A nanobody against the helical face of a DUF433 protein

An alanine near the end of a helix is the most distinctive residue of this site on a bacterial DUF433 domain-containing protein. Small as it is, three side chains of the starting nanobody gather around it, and one also forms a hydrogen bond to its backbone. All structures and effects on binding described here are computed predictions, not laboratory measurements.

Target sequence: MDFSKIITLEPGKRSGKPCIRGIRITVYDVLSYLASGMTTEEILEDFPDLKKEDVLACLSYVAQAGQQEIN

Starting nanobody: QVQLVESGGALVQPGGSLRLSCAASGFTINGAVMRWYRQAPGKEREWVAGIVSAIGLTSYEDSVEGRFTISRDDARNTVYLQMNSLKPEDTAVYYCAALSLSAGGTIEDYWGQGTQVTVSS

The two are predicted to dock like this:
Amino acid sequence: MDFSKIITLEPGKRSGKPCIRGIRITVYDVLSYLASGMTTEEILEDFPDLKKEDVLACLSYVAQAGQQEIN
Amino acid sequence: QVQLVESGGALVQPGGSLRLSCAASGFTINGAVMRWYRQAPGKEREWVAGIVSAIGLTSYEDSVEGRFTISRDDARNTVYLQMNSLKPEDTAVYYCAALSLSAGGTIEDYWGQGTQVTVSS
């Protein structure tokens, strides 16, 4: 799945942090919701601007950032 | 063959401390959202703490903040929960959980067997 259209770096928004589809919610924000025990369904309900694929993109971002080599 | 194995649960007096461990195999903890949950008798499982190692993020449930610390050891692929100032209401089975994205694009939620923590005089 190509997440490059979902995760964007926007100069001047949220200090250049990776944003989701140009909206003001960052990848970091979504990851903090997940780390705080929210389910995907709860996140989507609480933040209607988010889509399920946005949550998947955030998890893919973590997987890539945490695994520099797949061995 | 993802596996999470919790250890370190014990009987301890109020005010005491314990350190729980969650050893992971079949994936690296840096690539996942790692969380601790607990379940007291007759209650639903509840979230306690979470860590996203890749971005240095930690989060805590309000009643444990300042008393519990989640951390990791990447070399051992292990997550820890340091529990200080334990209270009787902390009595529960503590579960380690991992949330990650599968190759097929689904969210995978892996759970350990749990380790019993009992806080009693």

Residues are numbered sequentially along each chain, not by an antibody scheme. The alanine is target Ala35, enclosed by binder Val33, Arg35 and the framework residue Trp47, which makes the hydrogen bond. Of the binder's three loops, CDR1 also reaches target Gly66, CDR2 covers Tyr28, Leu31 and Val62, and CDR3 lies against Phe3, Leu56 and Leu59.

The first step makes the binder changes N30W and R35I in CDR1, where Asn30 rests on target Gly66 and Arg35 on target Ala35. The variant underperforms the starting design in silico. Trp30 keeps the glycine contact, but Ile35 only grazes target Leu34 and Ala35, suggesting that isoleucine lacks the reach of arginine.

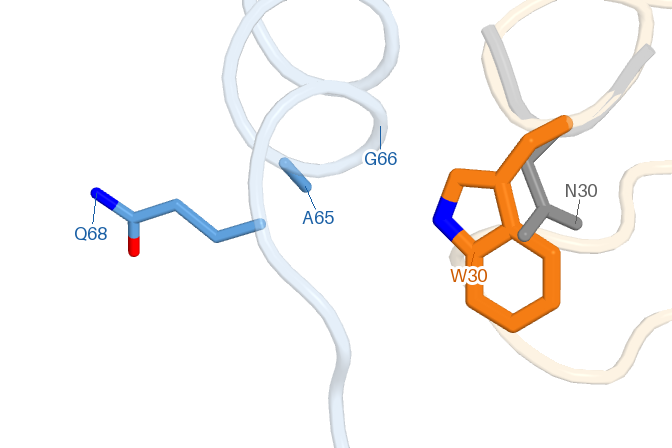
N30W near target Ala65, Gly66 and Gln68, with the old side chain gray, the new one orange and target residues blue. Dashes in these pictures mark polar contacts in a single prediction; some don't hold up in repeat predictions, and the text doesn't count them.

Again from the start, G50S and L57F alter CDR2. Binder Gly50 lightly brushes target Ala35, and Leu57 lies against target Ser32. Predicted affinity is far lower, and no reliable binding pose emerges. Both replacements add volume, so crowding at either is plausible.

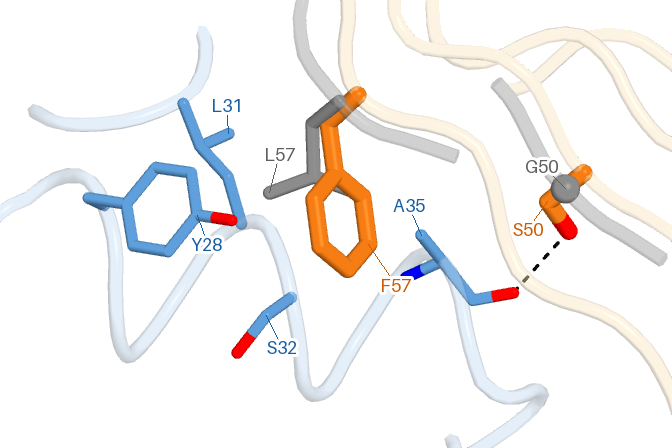
L57F and G50S with target Tyr28, Leu31, Ser32 and Ala35.

The third step pairs G50I, at the same glycine, with A54P, at an alanine touching target Ala65. This is computed to be strongly unfavorable, and the nanobody's placement becomes uncertain. Isoleucine may not fit near target Ala35, or proline may distort CDR2.

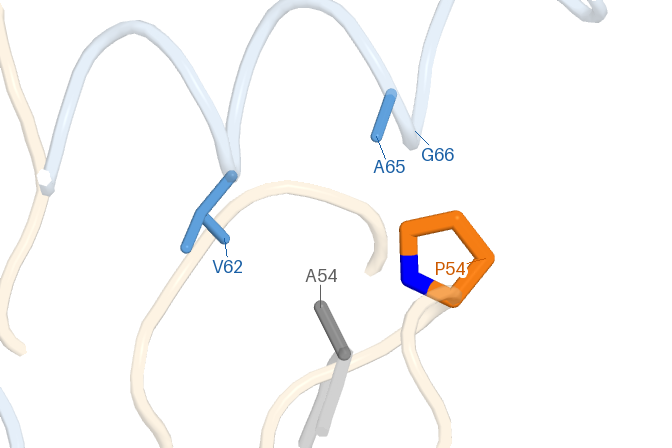
A54P beside target Val62, Ala65 and Gly66.

G50P and A54Y revisit these two neighbors of target Ala35 and Ala65. The result underperforms badly in silico, without a dependable model of the complex. Proline restricts a backbone that glycine leaves free, and tyrosine needs much more room than alanine; either could be responsible.

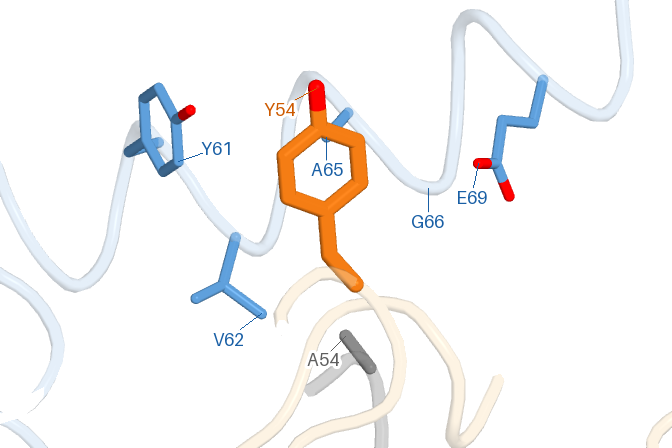
A54Y among target Tyr61, Val62, Ala65, Gly66 and Glu69.

Next, G50W and L57M replace the glycine near target Ala35 and the leucine on target Ser32. Predicted affinity is lower, and the starting design remains the best design so far. The pose is again uncertain, so contacts cannot explain why the bulkiest residue at position 50 accompanies a milder loss.

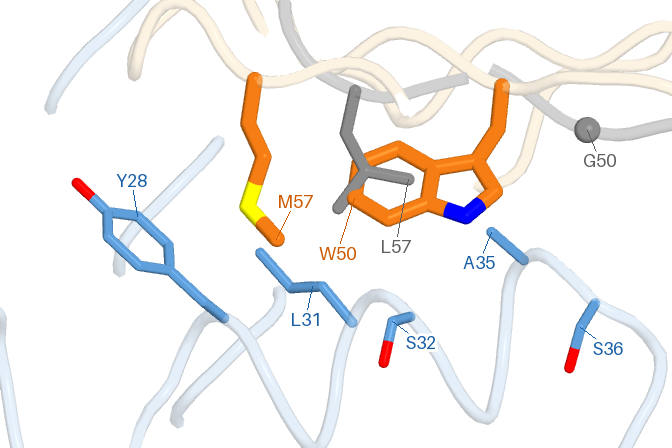
L57M and G50W with target Tyr28, Leu31, Ser32, Ala35 and Ser36.

The sixth step introduces G31I and A54V. Binder Gly31 only skims target Val62, Ala63 and Gly66, while Ala54 meets target Ala65. This pair outperforms the start in silico and is carried forward. Ile31 now sits against target Ala63 and Gly66, and Val54 spans target Val62 and Ala65. Alanine and glycine leave shallow spaces on a helix, which these branched nonpolar side chains probably fill, although their contributions cannot be separated.

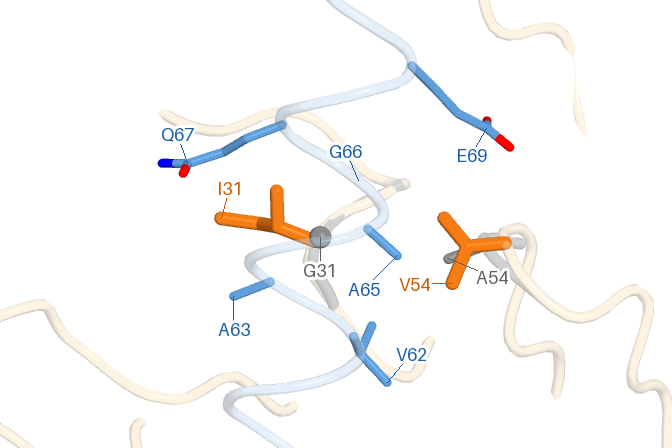
A54V and G31I along target Val62, Ala63, Ala65 and Gly66.

On this background come V54Y, at the valine on target Val62 and Ala65, and L57D, at a leucine now touching target Tyr28, Leu31 and Ser32. Predicted affinity is much lower, with no trustworthy pose. Tyrosine may be too large, and aspartate would bring a charge to a largely nonpolar patch.

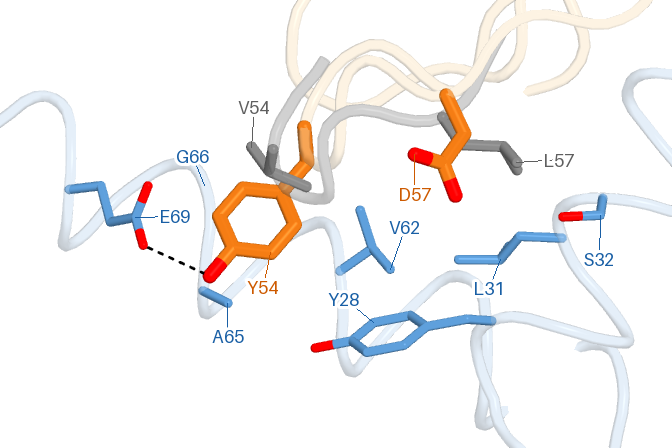
V54Y and L57D with target Tyr28, Leu31, Ser32, Val62 and Ala65.

The eighth step combines N30L and E108L. Binder Asn30 touches target Gly66 and by now hydrogen-bonds to target Glu69, whereas Glu108 in CDR3 has no consistent partner on the target. The combination is computed to be favorable and becomes the best design so far. Leu30 stays on Gly66 without the hydrogen bond, and Leu108 makes no lasting contact. Binder Ile107 leaves target Leu59, and binder Asp74 is no longer close to target Glu69. Reduced repulsion between those two acids may contribute to the gain.

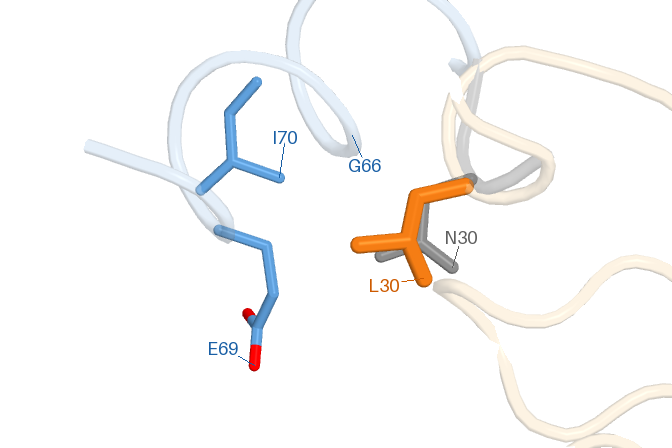
N30L near target Gly66, Glu69 and Ile70.

I31L and L99D follow, changing the isoleucine on target Ala63 and Gly66 and a CDR3 leucine on target Leu34 and Leu59. In silico the variant underperforms by a wide margin and cannot be placed with confidence. Burying a carboxylate against two leucines seems the likelier cause, though it is not tested alone.

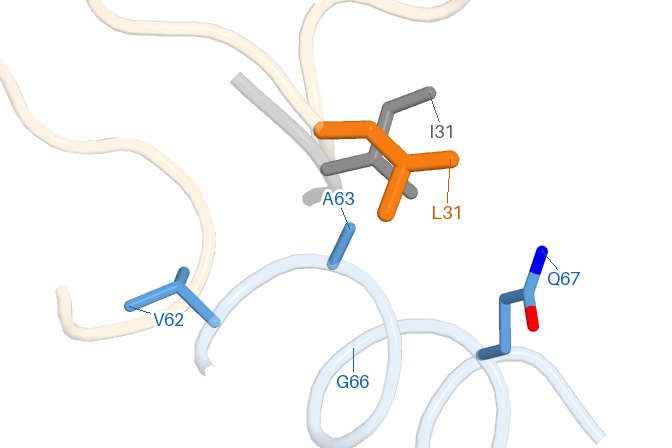
I31L beside target Val62, Ala63, Gly66 and Gln67.

In the tenth step, I31A shortens that same isoleucine, and V33I extends the valine lying on target Leu34 and Ala35. Predicted affinity is essentially unchanged, and neither change is kept. Ala31 retains target Ala63 but loses Gly66, while Ile33 gains target Leu59. The loss and gain may cancel, or both may matter little.

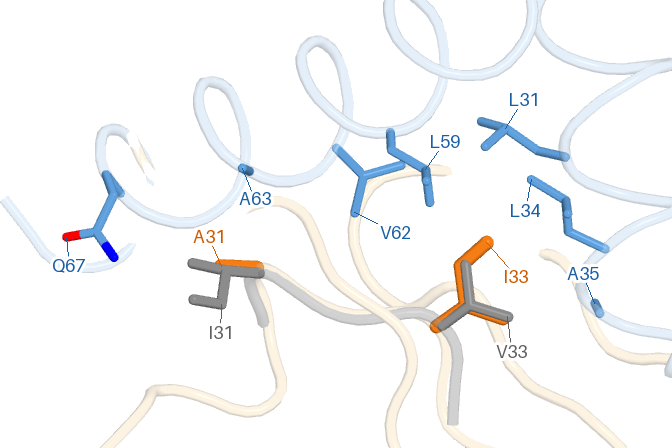
V33I and I31A with target Leu34, Ala35, Leu59 and Ala63.

I31H and V52W place aromatic rings where isoleucine meets target Ala63 and Gly66 and valine meets target Leu31 and Val62. The pair is computed to be highly unfavorable, leaving the pose unresolved. Binder Val52 bridges two target helices, in a space probably too tight for tryptophan, but histidine may share the blame.

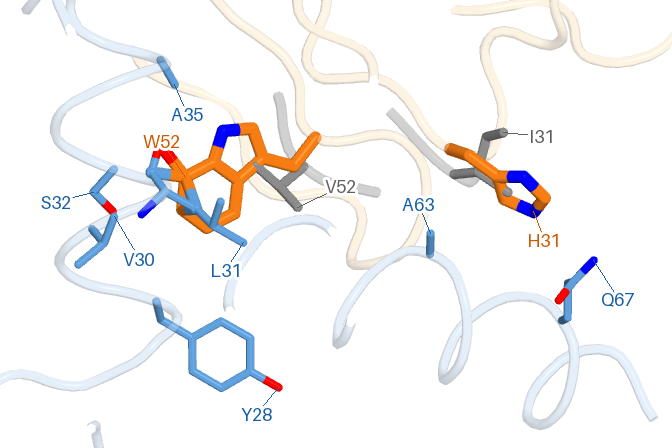
V52W and I31H with target Tyr28, Leu31, Ala35, Ala63 and Gln67.

The twelfth step makes G50D, beside target Ala35, and I107Y, at a CDR3 isoleucine resting on target Leu56. Predicted affinity is sharply lower, and no convincing complex results. Every replacement of binder Gly50 has now accompanied an uncertain pose. Each came with a second change, but the pattern suggests a need for glycine.

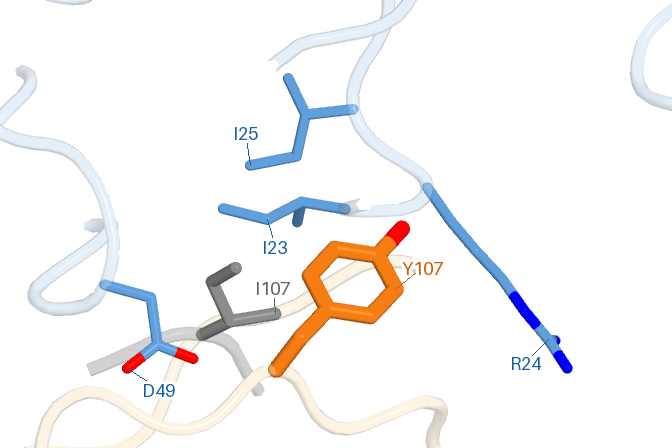
I107Y, with the old binder laid onto the new pose, near target Ile23, Arg24, Ile25 and Asp49.

L30H and I51Y then alter the leucine on target Gly66 and an isoleucine in marginal contact with target Ala35. The variant performs about level with the best design so far in silico and is not retained. Both new residues keep the old contacts, although binder Arg35 loses its packing against target Ala35, and binder Val52 against target Leu31. Position 30 apparently tolerates quite different side chains.

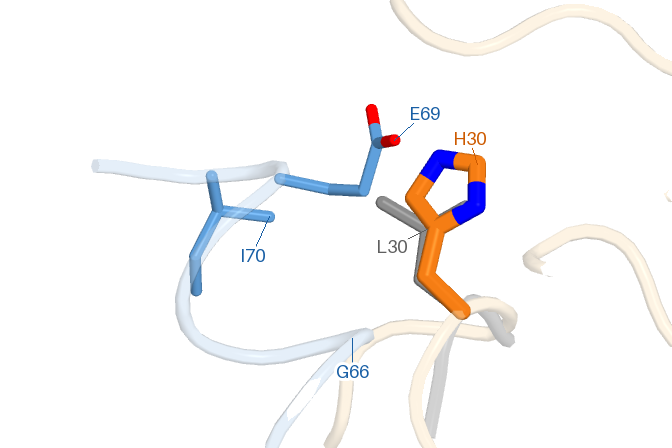
L30H near target Gly66, Glu69 and Ile70.

The fourteenth step brings A32Y, at an alanine just grazing target Val62, and L57W, at the leucine on target Ser32. This design underperforms severely in silico. With no reliable pose to inspect, overcrowding by one or both rings is only an inference.

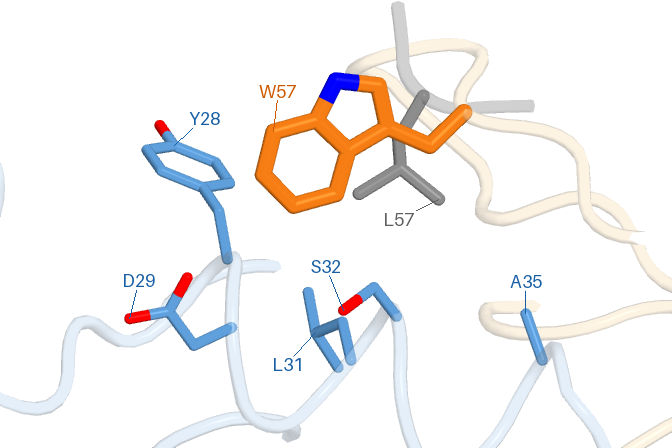
L57W among target Tyr28, Asp29, Leu31, Ser32 and Ala35.

I55E and L99V replace the isoleucine covering target Tyr28 and Leu31 and the leucine against target Leu34 and Leu59. They are computed to be unfavorable. Glu55 holds only Tyr28, Val99 holds only Leu59, and binder Val54 loses target Ala65. Binder Arg35 shifts from target Ala35 to Gly37 and hydrogen-bonds to the backbone of target Leu34 and Met38. These bonds seem not to repay the lost nonpolar packing.

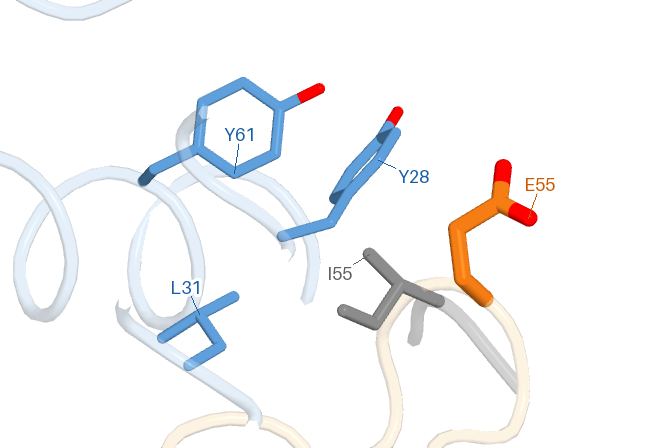
I55E beside target Tyr28, Leu31 and Tyr61.

The sixteenth step makes T28S and S53P. Binder Thr28 has only a glancing contact with target Ile70, and Ser53 has no persistent contact at all. Predicted affinity is higher, and both changes are kept. Ser28 settles against Ile70, and binder Val54 gains target Gly66, while Pro53 has no steady partner. The smaller serine may allow a closer approach, or proline may shape CDR2 to position its neighbor.

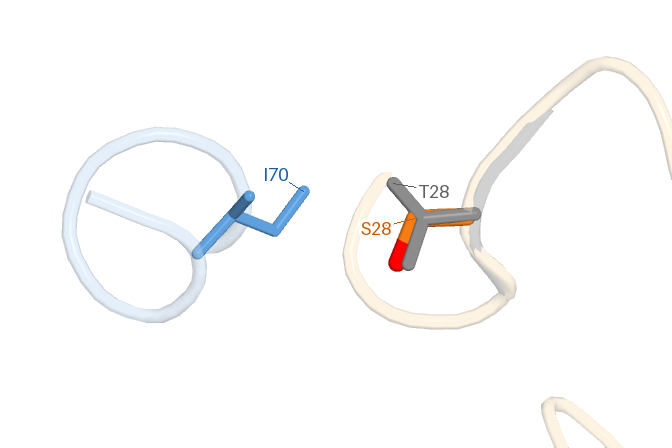
T28S beside target Ile70.

This design is the overall best, carrying T28S, N30L, G31I, S53P, A54V and E108L. It far outperforms the starting nanobody in silico, and its interface is modelled with confidence.

Final nanobody: QVQLVESGGALVQPGGSLRLSCAASGFSILIAVMRWYRQAPGKEREWVAGIVPVIGLTSYEDSVEGRFTISRDDARNTVYLQMNSLKPEDTAVYYCAALSLSAGGTILDYWGQGTQVTVSS

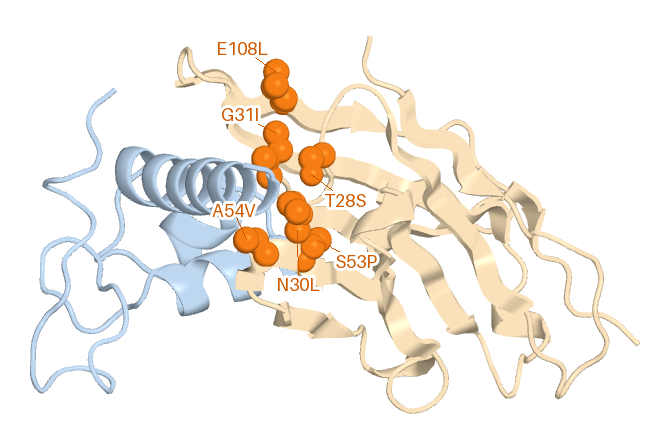
The final complex, with the target pale blue, the binder pale orange and side chains that differ from the start as orange spheres.

For this target, the predictions favor a nonpolar surface built mostly from medium-sized aliphatic side chains. Binder Val33, Arg35 and Trp47 surround target Ala35, with the tryptophan supplying a backbone hydrogen bond. Binder Val52, Ile55 and Leu57 cover target Tyr28, Leu31 and Ser32, while binder Leu99, Leu101 and Ile107 cover the patch around target Leu56 and Leu59. Trp47 and Leu101 are never varied, so their importance is inferred from contacts alone. Along the target helix from Val62 to Ile70, the favored binder combination is branched Ile31 and Val54, a small Ser28 and leucine at the more tolerant position 30, with Pro53 beside the valine.

Because the changes come in pairs, the cautions are also inferences. The predictions favor keeping glycine at binder position 50 and leucine at 57, preserving side-chain reach at 35 and 99, and avoiding large aromatic rings at 32, 52, 54, 57 and 107. They also disfavor acidic residues at 55, 57 and 99, where the target presents a largely hydrophobic surface.